# Fitting a nanobody to a DUF2642 protein, substitution by substitution

This site poses a problem of mixed chemistry. A helix places exposed hydrophobic side chains beside an aspartate, while neighbouring strands and loops offer small nonpolar residues, backbone groups and more charge. A binder has to cover the greasy parts without stranding polar groups that would otherwise be satisfied by water.

The target is a DUF2642 domain-containing protein from Paenibacillus: MYYEAGRPTMPMSSATAVPPGKYMYTPELPHLMQALRPTYWVVTEPVFMDHLLMHVDQKIRLETAAGPLAGTLAGVAVDHVQIDVNGVPHHVRLSQIVYFTKA

The starting binder is a 119-residue nanobody (VHH): QVQLQESGGGLVQAGGSLRLSCAASGSTGGIRRNGWYRQAPGKLRELVAAINDRGPTKYADSVKGRFTISRDNAKNTVYLQMNSLKAEDTAVYYCNALQLRGREFVKYWGQGTQVTVSS

Numbering runs sequentially along each chain, not by an antibody scheme. Nothing here has been tested at the bench: both structures and binding effects are computed.

At the start, the binder's CDR1 arginines, R32 and R33, lie against target L53, and CDR2 gathers around target D50 and M54. F105 in CDR3 covers target G75 to A77, while binder Y37 and K107 engage target D57. Each step modifies the template, meaning the best design so far, and is compared with it.

## Step 1: R54K and R103G

Predicted affinity is lower, so the template stays. Binder R54 in CDR2 packs against target P46 and forms a salt bridge with D50, whereas binder R103 in CDR3 has no consistent partner. The variant has no reliable placement, and this step cannot separate the two substitutions.

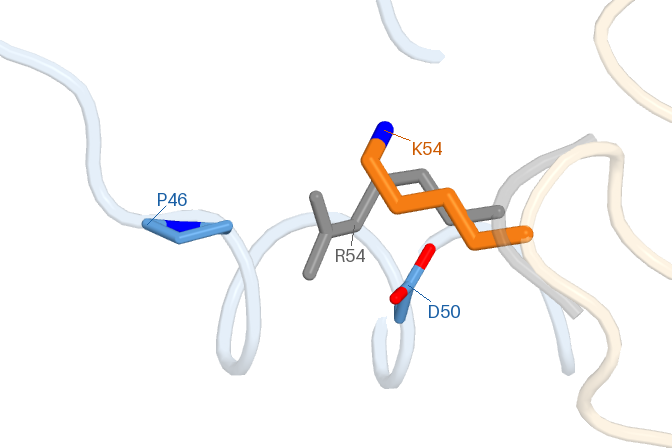
R54K near target P46 and D50, with the old side chain gray, the new one orange and target residues blue. Only one of the repeated predictions is pictured each time, with dashes for its possible hydrogen bonds; the description keeps to bonds found in a majority of the models.

## Step 2: P56W

Predicted binding is essentially unchanged, and the substitution is not kept. In CDR2, proline touches only target D50, while tryptophan extends over H51 and M54. Binder R32 gains a salt bridge to target D50 but loses its hydrogen bond to target V76, and binder N52 gives up some contacts. These changes may cancel out.

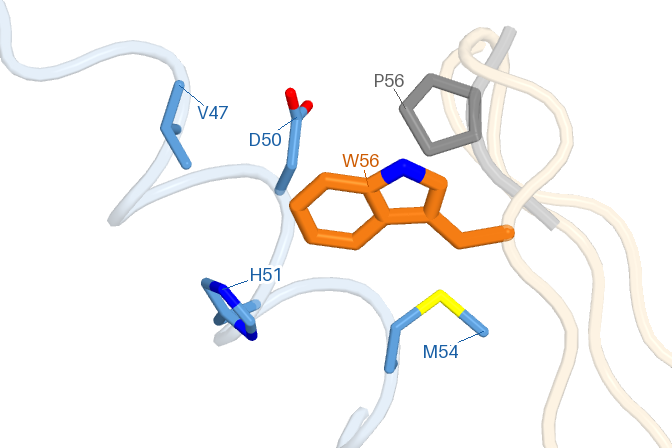
P56W beside target V47, D50, H51 and M54.

## Step 3: R54K

Alone, this substitution gives a predicted loss and is dropped. Lysine keeps the positive charge but lacks arginine's broad guanidinium group, which may matter for meeting target P46 and D50 in this template. Without a trustworthy pose, that remains an inference.

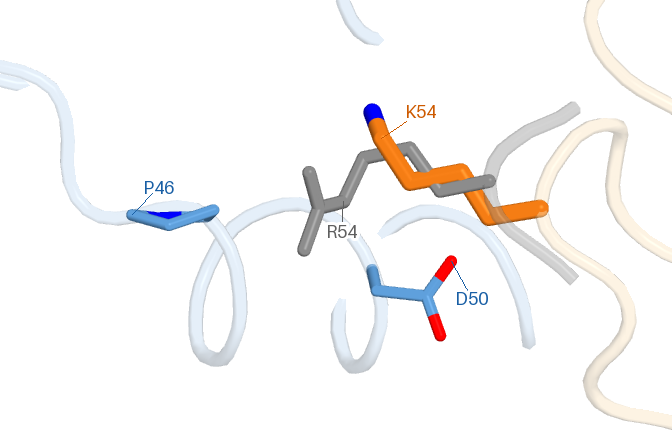
R54K with target P46 and D50.

## Step 4: R32Y

Predicted affinity is much lower. The template's R32 lies along target L53 and hydrogen-bonds to the V76 backbone. A rigid ring may be unable to do both jobs, though the variant's own contacts cannot be resolved.

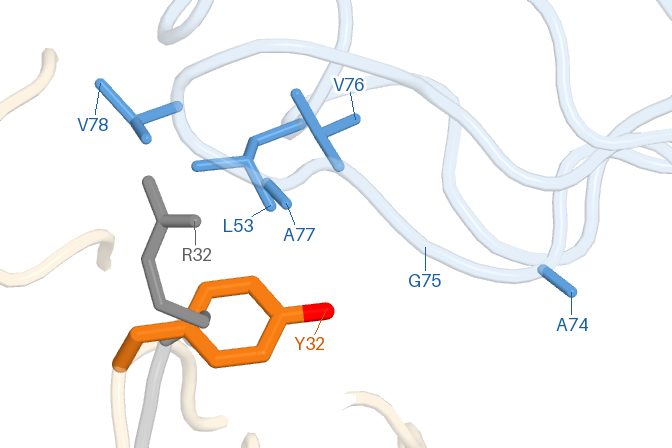
R32Y, overlaid on the earlier pose, near target L53 and A74 to V78.

## Step 5: R54Q and F105Y

The pair brings a large predicted loss. Glutamine removes the charge that pairs with target D50, and tyrosine adds a hydroxyl to the ring lying on target G75, V76, A77 and Q82. No dependable pose emerges, and either change could be responsible.

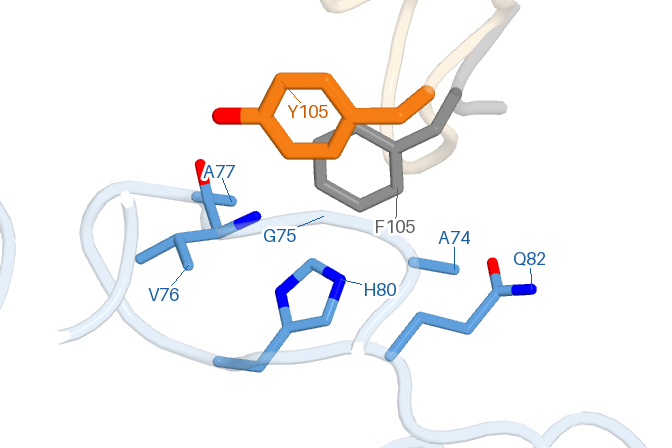
F105Y, superimposed on the earlier pose, with target A74 to A77, H80 and Q82.

## Step 6: R54K and P56W

Together these improve predicted binding, and the variant becomes the template. Binder K54 keeps the salt bridge to target D50 but leaves P46, while binder W56 spreads over target D50, H51 and M54. As in step 2, binder R32 pairs with target D50.

Neither substitution helps alone, so the benefit belongs to the combination. Perhaps lysine suits the arrangement around the aspartate once tryptophan covers the helix, but the contacts do not settle this.

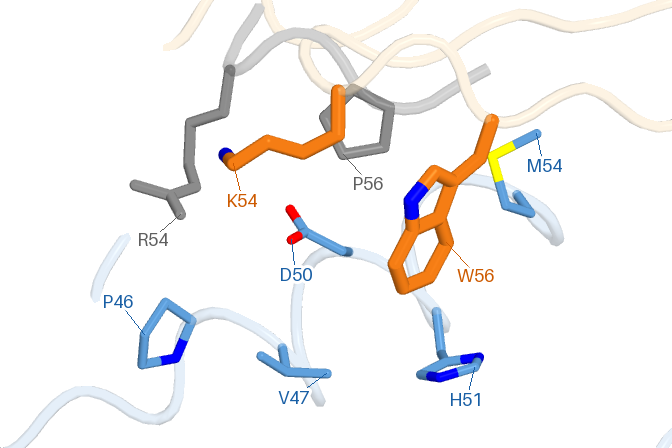
P56W and R54K beside target P46, V47, D50, H51 and M54.

## Step 7: R32F and W56Y

Predicted binding is sharply reduced, and the variant cannot be placed with confidence. Phenylalanine cannot replace binder R32's salt bridge to target D50, and tyrosine offers the helix a smaller ring than tryptophan. Their individual costs are unknown.

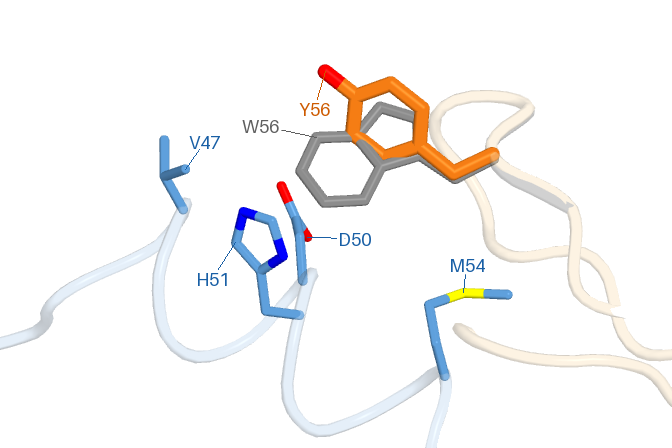
W56Y, laid onto the earlier pose, with target V47, D50, H51 and M54.

## Step 8: W56V and R103G

This combination has much lower predicted affinity. Valine removes most of the surface covering target H51 and M54. Glycine removes the side chain of binder R103, which in this template rests on target Y40 and V78. No firm pose is available to apportion the loss.

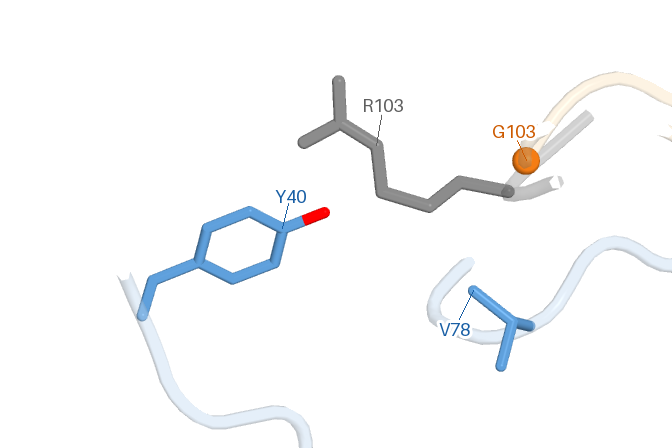
R103G, overlaid on the earlier pose, near target Y40 and V78.

## Step 9: W56V

Valine alone causes a large predicted loss, enough to account for step 8. The pose is uncertain, but a short, branched side chain probably cannot span target D50, H51 and M54. Being hydrophobic seems insufficient without the reach.

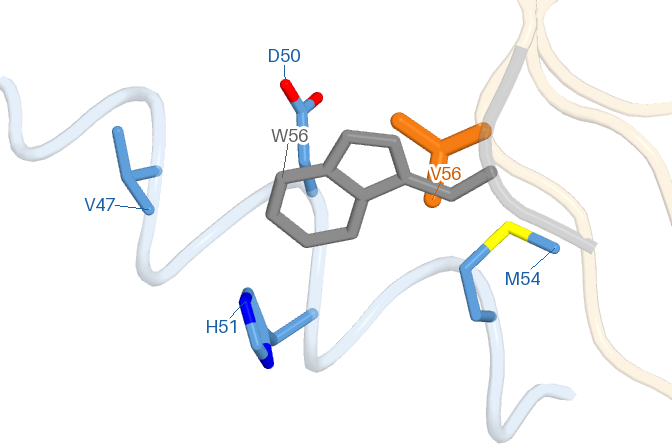
W56V facing target V47, D50, H51 and M54.

## Step 10: W56N and F105Y

Predicted affinity falls steeply, with no settled binding geometry. Asparagine puts a small polar group where tryptophan covers target M54, and tyrosine adds polarity near target A74 to V76. Step 9 makes the missing tryptophan a plausible cause, while F105Y is never tested alone.

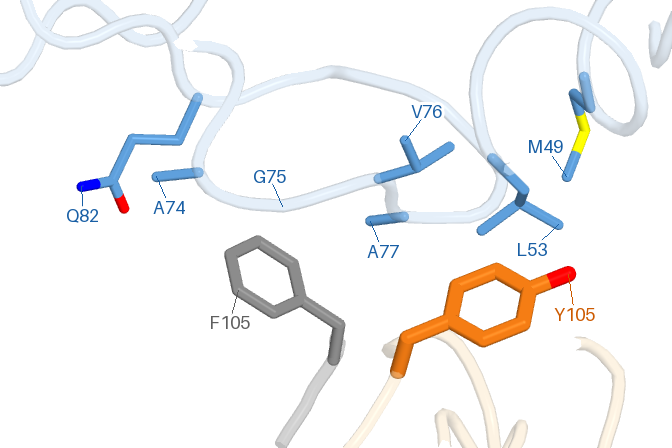
F105Y among target M49, L53, A74 to A77 and Q82.

## Step 11: R32V and I51Y

The result is another large predicted loss. Valine gives up binder R32's charge pairing with target D50. Binder I51 in CDR2 only grazes target M54, so a tyrosine there might disturb the nanobody's own packing. Neither idea can be checked without a credible pose.

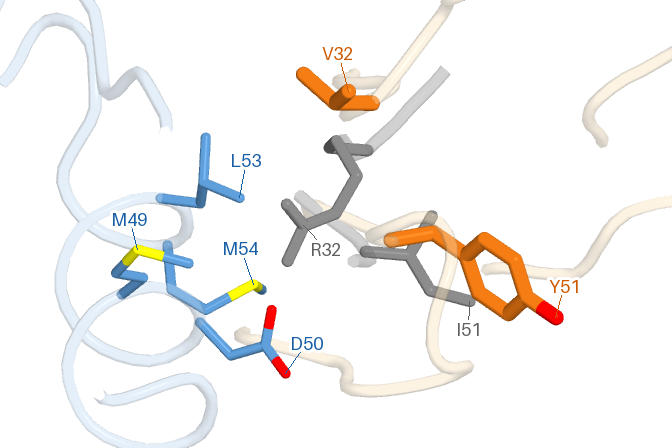
R32V and I51Y with target M49, D50, L53 and M54.

## Step 12: N52P and T57L

Predicted binding is greatly reduced. Binder N52 hydrogen-bonds to the target D50 backbone and packs against M54, which binder T57 merely brushes. Proline cannot donate a hydrogen bond and may reshape CDR2, but the variant's placement is unclear and leucine may contribute too.

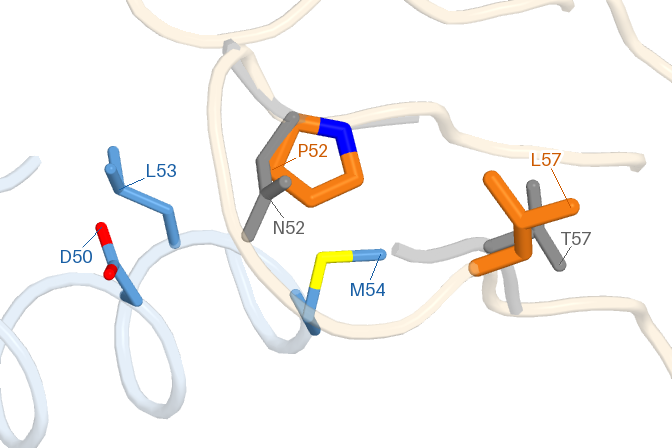
N52P and T57L, superimposed on the earlier pose, near target D50, L53 and M54.

## Step 13: F105Q

Predicted affinity is about the same, and the template keeps phenylalanine. Its ring lies over target A74 to V76 and Q82, whereas glutamine touches G75 and hydrogen-bonds to the V76 backbone. Binder R33 and N52 also shift their contacts. The new hydrogen bond may offset the lost packing, so an aromatic ring does not appear essential.

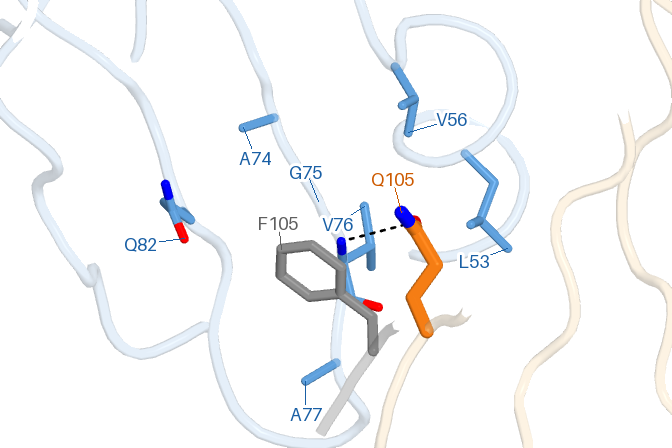
F105Q with target L53, V56, A74 to A77 and Q82.

## Step 14: R103G

On its own, this substitution yields a predicted gain and enters the template. The arginine's packing against target Y40 and V78 disappears, yet the main-chain hydrogen bond to V78 survives. Glycine may let CDR3 make that bond with less strain. Its appearances in steps 1 and 8 are both alongside substitutions that cause predicted losses by themselves.

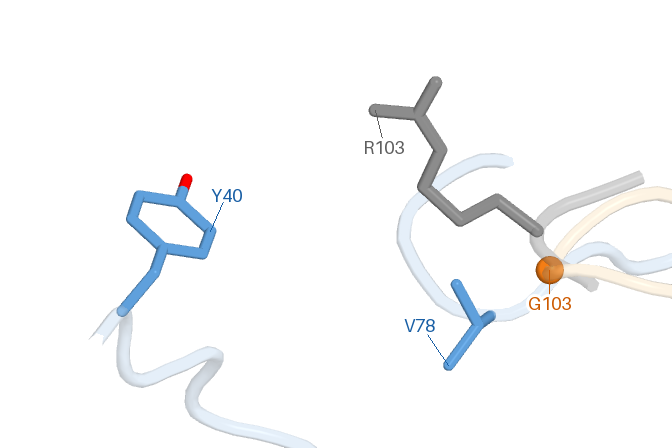
R103G beside target Y40 and V78.

## Step 15: N52Y

Predicted affinity is far lower. Binder N52 sits close to the helix, touching target M54 and the D50 backbone. The variant has no convincing pose, but tyrosine is plausibly too bulky for that space.

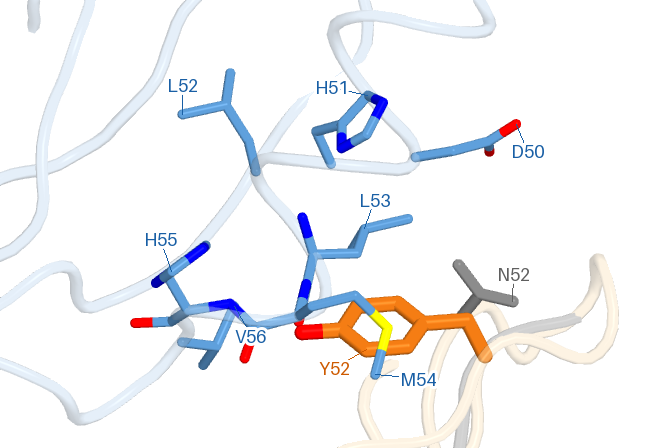
N52Y, laid onto the earlier pose, against target D50 to V56.

## Step 16: E104R

Predicted binding is improved, and the substitution is carried forward. In CDR3, glutamate only skims target A77 and H80, while arginine packs against A77 without forming a salt bridge. Next door, binder F105 now reaches target M49 and L53, although binder L100 leaves target A77 and binder N52 loses its backbone hydrogen bond to target D50. The gain may come from better hydrophobic seating of the loop, or from removing a negative charge near a site bearing aspartates.

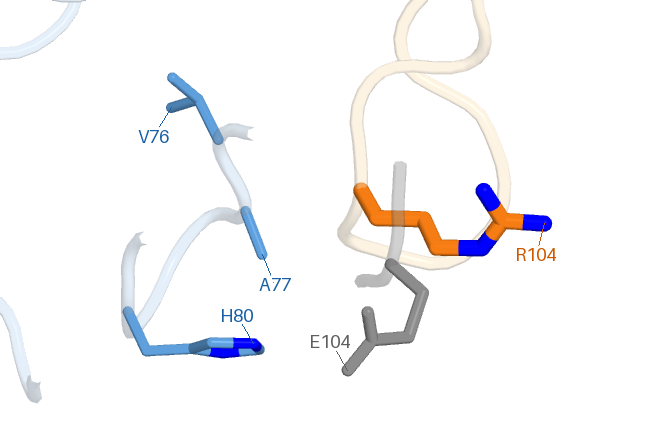
E104R near target V76, A77 and H80.

## Step 17: I51N and K107Y

A large predicted loss leaves the template as it is. Binder K107 forms a salt bridge with target D57 and a hydrogen bond to the A74 backbone, and tyrosine cannot supply its charge. Asparagine at binder position 51 may also weaken packing beneath CDR2. The pose is unresolved, and neither effect is isolated.

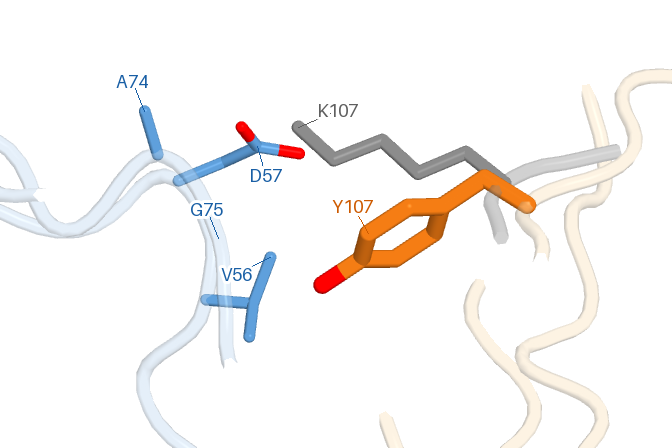
K107Y, overlaid on the earlier pose, with target V56, D57, A74 and G75.

## The design with R54K, P56W, R103G and E104R

The best design comes from step 16, with a confidently modelled interface and much higher predicted affinity than the start.

Its sequence is: QVQLQESGGGLVQAGGSLRLSCAASGSTGGIRRNGWYRQAPGKLRELVAAINDKGWTKYADSVKGRFTISRDNAKNTVYLQMNSLKAEDTAVYYCNALQLRGGRFVKYWGQGTQVTVSS

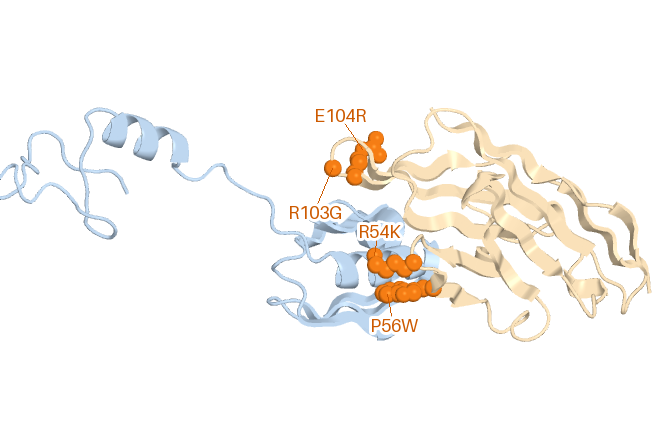
The whole final complex, with the target pale blue, the binder pale orange and side chains that differ from the start as orange spheres.

## What this target wants from a binder

Along the helix, the predictions favor broad aromatic cover with positive charge beside it. Binder W56 covers target H51 and M54, while binder R32 and K54 pair with target D50. The tryptophan and lysine help only as a pair. Binder N52 provides a compact fit against target M54, and binder R33 hydrogen-bonds to the target L53 backbone.

In CDR3, they favor backbone pairing and close packing. Binder G103 and F105 bond through their main chains to target V78 and V76, and binder R104 rests on target A77. The phenylalanine also reaches target M49 and L53, though glutamine is tolerated in an earlier template. Around these, binder K107 and Y37 hold target D57, and framework D61 pairs with target K102, although none of these contacts is tested in isolation.

The clearest things to avoid, according to the predictions, are tyrosine at binder positions 32 or 52 and valine in place of W56. More tentatively, they favor keeping every positive charge that faces target D50 or D57, since each variant removing one is predicted to bind much more weakly, though often with a second substitution present.